Scientist: A phenylalanine sits beside a glutamate in the last helix of our target, shikimate kinase from Bacillota. What does an antibody Fv need to bind there?

Target: MGKNIVLIGFMGTGKSTIGQRLARKLGMIFVDTDREIEKITGMTVAEIFRKHGEKRFRSEEKLLAHKLAQREGLIISCGGGMPLDPENMKVLGENGVIIGLKASPEDVFRRVMRKRHHRPLIDRELTLERLRAMMAEREKYYQCAHITVDTSTHGIEELVHKIILNLKEFCYGKG

Starting antibody: VH: EVTLKESGPALVKPTQTLTLTCTFSGFKDPLIILYVGWIRQPPGKALEWLANIQGDDKKYYNPSLKNRLTISKDTSKNQVVLTMTNMDPVDTATYYCARVKPRGFTVWGQGTMVTVSS VL: DIQMTQSPSSLSASVGDRVTITCLASEDIFNRLAWYQQKPGKAPKLLIYAASNLESGVPSRFSGSGSGTDYTLTISSLQPEDFATYYCQQLFGQLFTFGGGTKVEIK

The two are predicted to dock like this:
């Protein structure tokens, strides 16, 4: 079984919050792929897109996926674009368990609109209808998840407990 | 540990709707996601996947049968129900329910034979 | 959806033979592949998961290999209890497609 835990899902599903809590509980190292790319390049995601384009950012994602897959003991929170290239998910999944985080479009919309100043790829004219369409377009890329968890239903501590329990079932469960 | 058992009619007439129930028991923690699938097997033929349901009520159907299938879950009764409309003699098969885990279909019911005949 | 092509559809073999069964996926399934054994009148039994890992209680003469689209089940020395039908199944795309099966018969 893989040595890393990989979180995927649409923006606003709780990847960073849940990932940080999992890392604490399991004694693992939290990595956010967007933040790691920013650290490596010295630029924000917005600056990379503006100055060098999306193609450059996708190249950075691919390089980082290969680098992280060589390590162990990581909770890897994937930026929303990481799953768009199936090779990234193949590489990360060879040494990791992939967990898909879901939330209702309404919950995602509420979370995204509260924090839209921090999300450089969000059009200022975003509507729930557009968001629902965007989420539907992305769903096929999350099918690679070994486990999928709905983050809309319960508090953060119960969600973290649920994830740990289901990881144990995946790795060690009988029946 | 976890066990599953199929129940439903042994005989159905063409055009009728088949309703099958999978009753499960033996799990201990309600936070464990119980993923249940339905599979059928015509006599002497291959396994055919029909449908899955997850604990978060996400449902997936075999595309070739999508318009005929409905899967639902009643957690209070520990049951998963499959309905299949407009039955035809070619639908004669043994029907199984199974526990689905990321690694595969780990626990199967014994199966129930359904014959579709006038 | 993902199509699974299993070959051969049947084979005849003797006790002690090495048996190889192949399964071809229509697209990369990232080793999300299971193998099942089914004896007449019984439900299938999981043998191998994630392409190459033995389920608990499965004899070591069974092995799985492959990656990408091409996968293989091998029985290194066929035993009398191994005469059965074998199925592959992909678990990548949520539609959980089975292969057509391979019936292993006594020669």

Colleague: The structures and outcomes here are model predictions, so experiments might show something different. Numbering runs sequentially along each chain.

Scientist: What do light-chain Asp28Glu and Arg32Gly do?

Colleague: The design is predicted to bind worse, so the start remains the running best. Neither is placed reliably on the target, so contacts cannot say why.

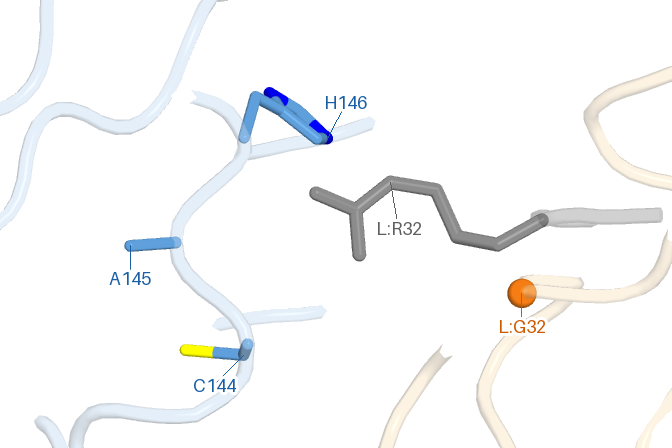
Light-chain Arg32Gly near target Cys144, Ala145 and His146, with the old side chain gray, the new orange and the target blue. These views use one predicted model apiece and draw its polar contacts as dashes; the text goes by what most predictions agree on, which may be fewer bonds.

Scientist: And heavy-chain Arg99Asn with light-chain Gln94Thr?

Colleague: That pair underperforms in silico and is dropped. The binding geometry is still too uncertain to interpret.

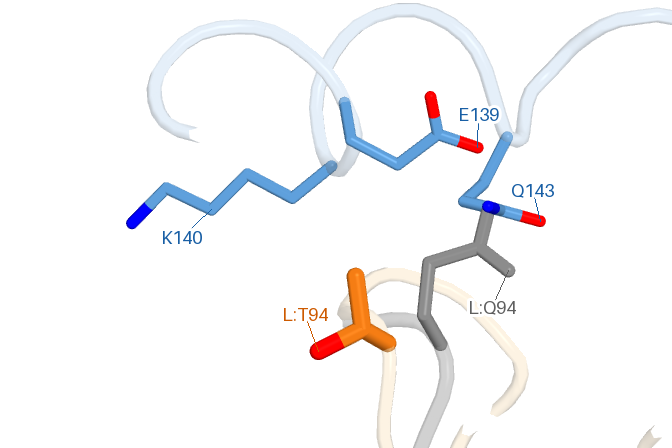
Light-chain Gln94Thr near target Glu139, Lys140 and Gln143, with the old binder overlaid on the new pose.

Scientist: What about heavy-chain Tyr35Phe, in CDR-H1?

Colleague: It is predicted to be helpful and becomes the running best. The antibody now has a credible placement, with the ring against target Ile147, Asn166 and Phe170. Only a hydroxyl is removed, which may be costly to bury in this partly greasy patch.

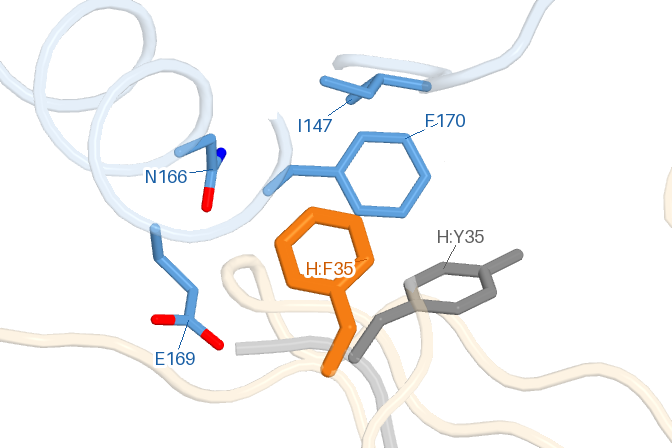
Heavy-chain Tyr35Phe near target Ile147, Asn166 and Phe170, with the old binder overlaid on the new pose.

Scientist: Suppose we add heavy-chain Pro102Ile and light-chain Gly93Asn.

Colleague: This design is predicted to bind far better, and both mutations carry forward. In CDR-H3, proline rests on target Phe170. Isoleucine also reaches target Met1, His146 and Cys171, and forms a backbone hydrogen bond with Phe170, plausibly using the amide hydrogen that proline lacks. In CDR-L3, asparagine loses glycine's backbone bond to target Gln143. Isoleucine looks the likelier contributor, but neither mutation appears alone.

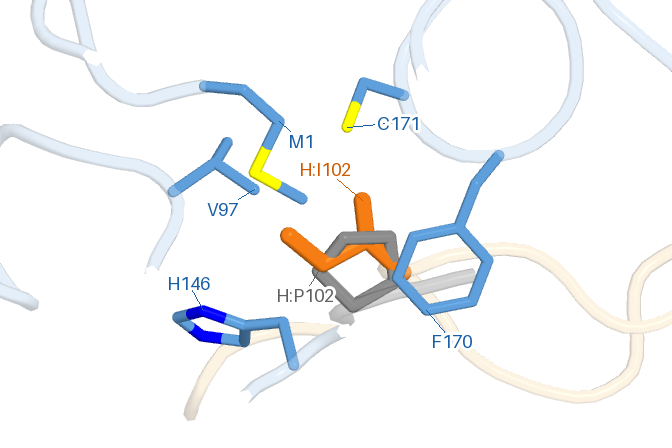
Heavy-chain Pro102Ile near target Met1, His146, Phe170 and Cys171.

Scientist: How do heavy-chain Lys58Val and Lys101Arg fare?

Colleague: Together they outperform the running best in silico, and both are kept. In CDR-H2, valine settles against target Thr148, which lysine only grazes. In CDR-H3, arginine retains lysine's salt bridge to target Glu169 and bonds to the Glu169 and Tyr172 backbone, adding bonds to the backbone of Lys174 and Gly175. Its branched tip may suit this tail, although heavy-chain Arg103 loses its bonds there. Either mutation could account for the gain.

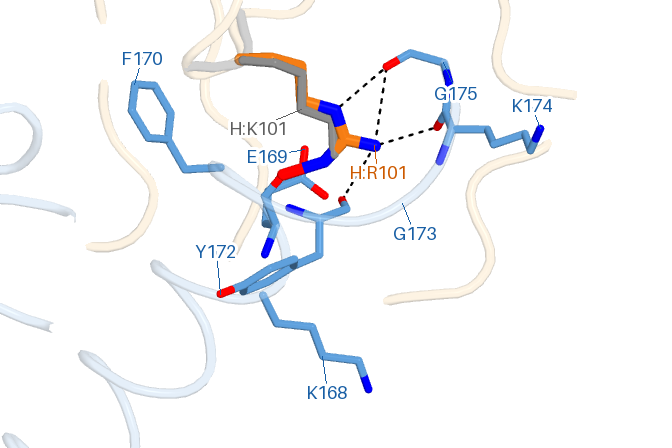
Heavy-chain Lys101Arg near target Glu169, Tyr172, Lys174 and Gly175.

Scientist: What about heavy-chain Phe35Tyr with light-chain Asn93Arg?

Colleague: The pair is predicted to be very harmful and is dropped. Tyrosine bonds to target Asn166 but leaves Ile147, while arginine trades packing on target Gln143 for a bond to the Lys140 backbone. Salt bridges from heavy-chain Arg101 to target Glu169 and from light-chain Asp28 to target Lys90 disappear, perhaps outweighing the new bonds.

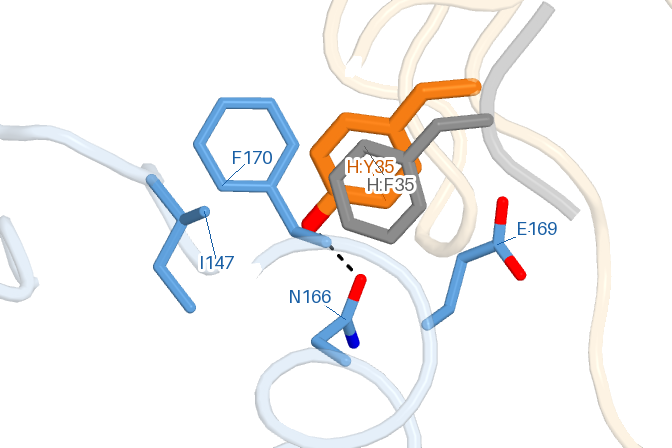
Heavy-chain Phe35Tyr near target Ile147, Asn166, Glu169 and Phe170.

Scientist: And heavy-chain Phe35Ala with light-chain Phe92Leu?

Colleague: That design is predicted to bind far worse, so both rings stay. Alanine reaches only target Phe170. In CDR-L3, phenylalanine lies against target Gln143 and Cys144, whereas leucine just brushes Cys144. The same salt bridges vanish, and the smaller side chains probably leave gaps.

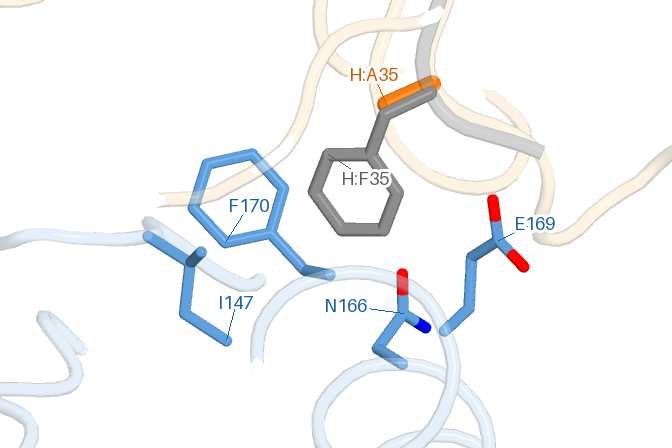
Heavy-chain Phe35Ala near target Ile147, Asn166, Glu169 and Phe170.

Scientist: What happens with heavy-chain Leu34Phe and Asp56Gly?

Colleague: They are predicted to be harmless but bring no gain, so the running best stands. Leucine skims target Glu169, and aspartate skims the area around target Thr148 and Lys162. Neither replacement keeps a steady contact, suggesting there is little to lose.

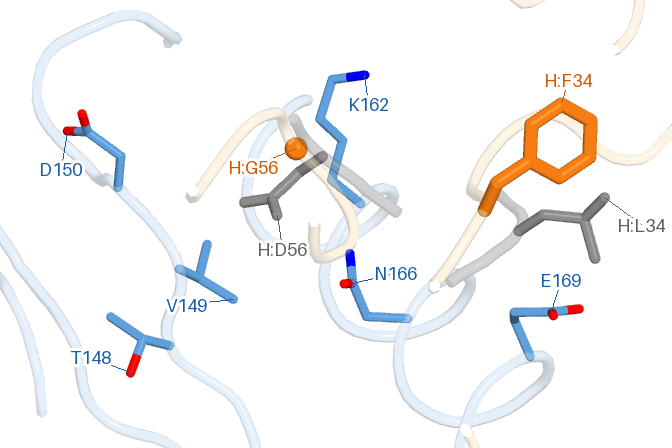
Heavy-chain Asp56Gly and Leu34Phe near target Thr148, Lys162 and Glu169.

Scientist: Consider heavy-chain Gly55Asp and Arg101Gly.

Colleague: The design underperforms in silico and is set aside. In CDR-H2, where glycine hardly meets the target, aspartate gains a salt bridge to target Lys162 and contacts with Val149 and Asp150. But arginine's bonds to target Glu169 and the tail are gone, which may cost more. The antibody also shifts, complicating that reading.

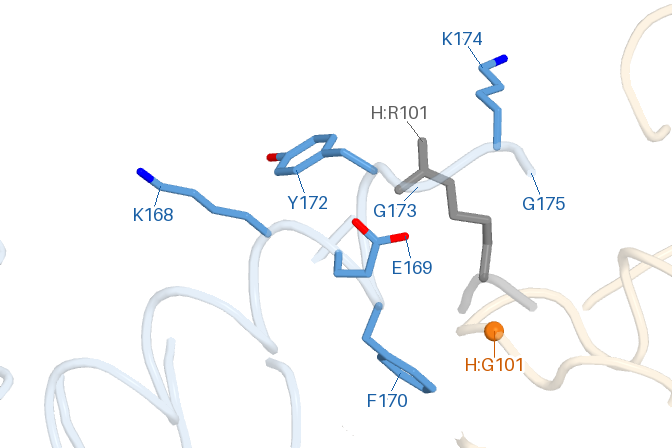
Heavy-chain Arg101Gly near target Glu169, Phe170, Tyr172 and Gly175.

Scientist: What if heavy-chain Gly55Asp comes with light-chain Arg32Phe?

Colleague: Binding is predicted to be far worse, and neither is kept. Aspartate again pairs with target Lys162. In CDR-L1, phenylalanine still leans on target His146, but its ring cannot replace arginine's hydrogen bond to the Cys144 backbone. The salt bridges of heavy-chain Arg101 and light-chain Asp28 also go. Either mutation may be responsible.

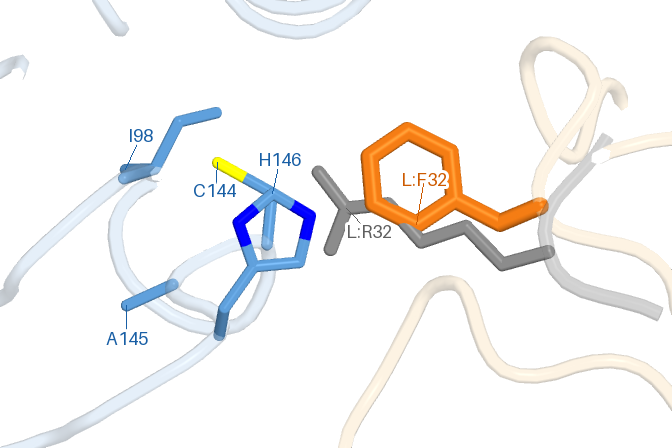
Light-chain Arg32Phe near target Ile98, Cys144 and His146.

Scientist: How about heavy-chain Gln54Phe with light-chain Asn93Arg?

Colleague: Together they are predicted to be harmful, leaving the running best unchanged. In CDR-H2, phenylalanine gives up glutamine's bond to the target Thr148 backbone and scarcely reaches His146. Arginine adds a bond to target Gln143, but light-chain Asp28 and Phe30 lose their respective holds on target Lys90 and Met89.

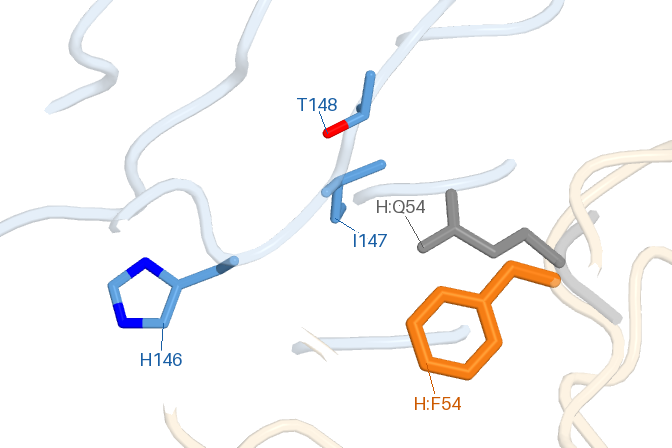
Heavy-chain Gln54Phe near target His146, Ile147 and Thr148.

Scientist: And heavy-chain Leu34Gly with Arg101Asn?

Colleague: This combination is predicted to bind worse and is dropped. Glycine loses only a glancing contact. Asparagine touches target Phe170 and bonds to the Gly175 backbone, but lacks arginine's salt bridge and wider network, presumably because it is short and neutral.

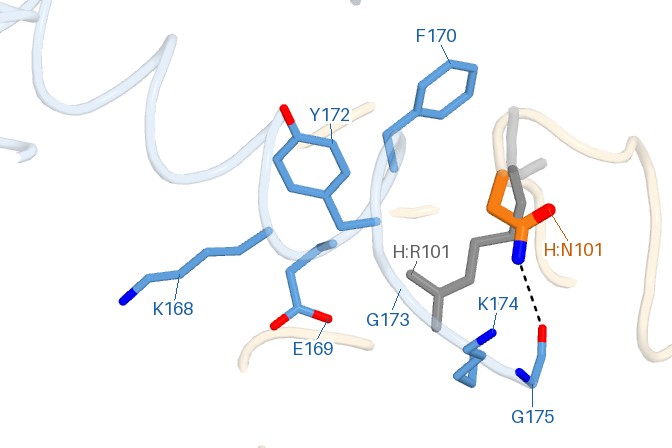
Heavy-chain Arg101Asn near target Glu169, Phe170 and Gly175.

Scientist: What does heavy-chain Gln54Tyr do?

Colleague: It underperforms in silico, so glutamine stays. Tyrosine packs against target Ile147 but loses the Thr148 backbone bond, and heavy-chain Arg101 and light-chain Asp28 lose their salt bridges. Both rings tried here lose that backbone bond, suggesting a flexible polar group suits this strand.

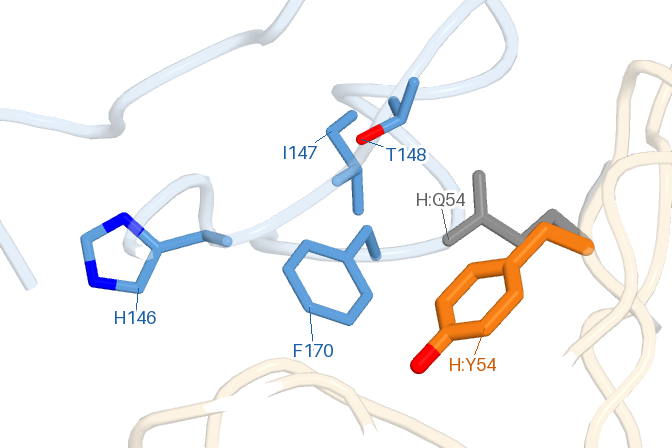
Heavy-chain Gln54Tyr near target His146, Ile147, Thr148 and Phe170.

Scientist: And heavy-chain Val58Phe?

Colleague: It is predicted to bind about as well, and valine stays. The ring extends beyond target Thr148 to Lys102, Val149 and Asp150. The contacts do not explain why that wider reach brings no gain.

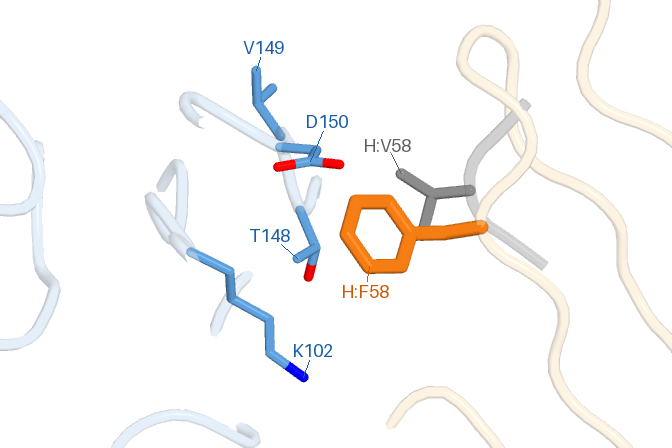
Heavy-chain Val58Phe near target Lys102, Thr148, Val149 and Asp150.

Scientist: Which design is best overall?

Colleague: The one with heavy-chain Tyr35Phe, Lys58Val, Lys101Arg and Pro102Ile, plus light-chain Gly93Asn. It is predicted to bind far better than the start.

Its sequence: VH: EVTLKESGPALVKPTQTLTLTCTFSGFKDPLIILFVGWIRQPPGKALEWLANIQGDDVKYYNPSLKNRLTISKDTSKNQVVLTMTNMDPVDTATYYCARVRIRGFTVWGQGTMVTVSS VL: DIQMTQSPSSLSASVGDRVTITCLASEDIFNRLAWYQQKPGKAPKLLIYAASNLESGVPSRFSGSGSGTDYTLTISSLQPEDFATYYCQQLFNQLFTFGGGTKVEIK

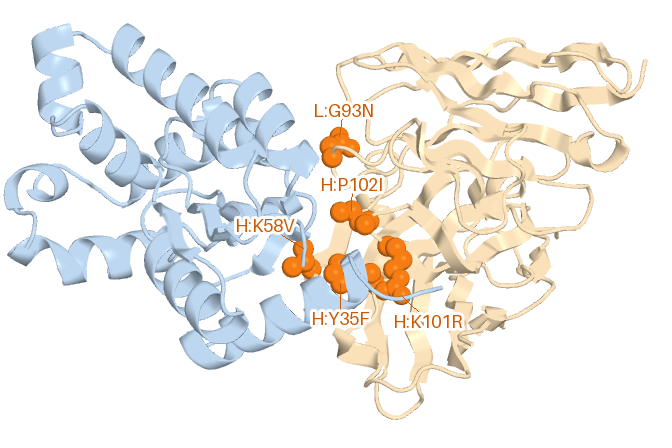
The whole complex, with the target pale blue, the antibody pale orange and side chains that differ from the start as orange spheres.

Scientist: So what does this target want from a binder?

Colleague: The predictions favor nonpolar packing around target Phe170, from phenylalanine at heavy-chain 35 and isoleucine at 102. Around that, they favor hydrogen bonds to the target's backbone: heavy-chain Gln54 to Thr148, light-chain Arg32 to Cys144, and a long, positive heavy-chain Arg101 to the tail, where it also pairs with Glu169. Light-chain Phe30 and Phe92 add aromatic packing, and light-chain Asp28 pairs with target Lys90. Of these preferences, only heavy-chain Phe35 and Gln54 rest on single mutations.

Heavy-chain 58 accepts valine or phenylalanine, and heavy-chain 34 and 56 appear tolerant. The predictions disfavor designs with tyrosine or alanine at heavy-chain 35, a ring at 54 or a short neutral residue at 101, and those that gain a local contact while losing the salt bridges to target Glu169 and Lys90.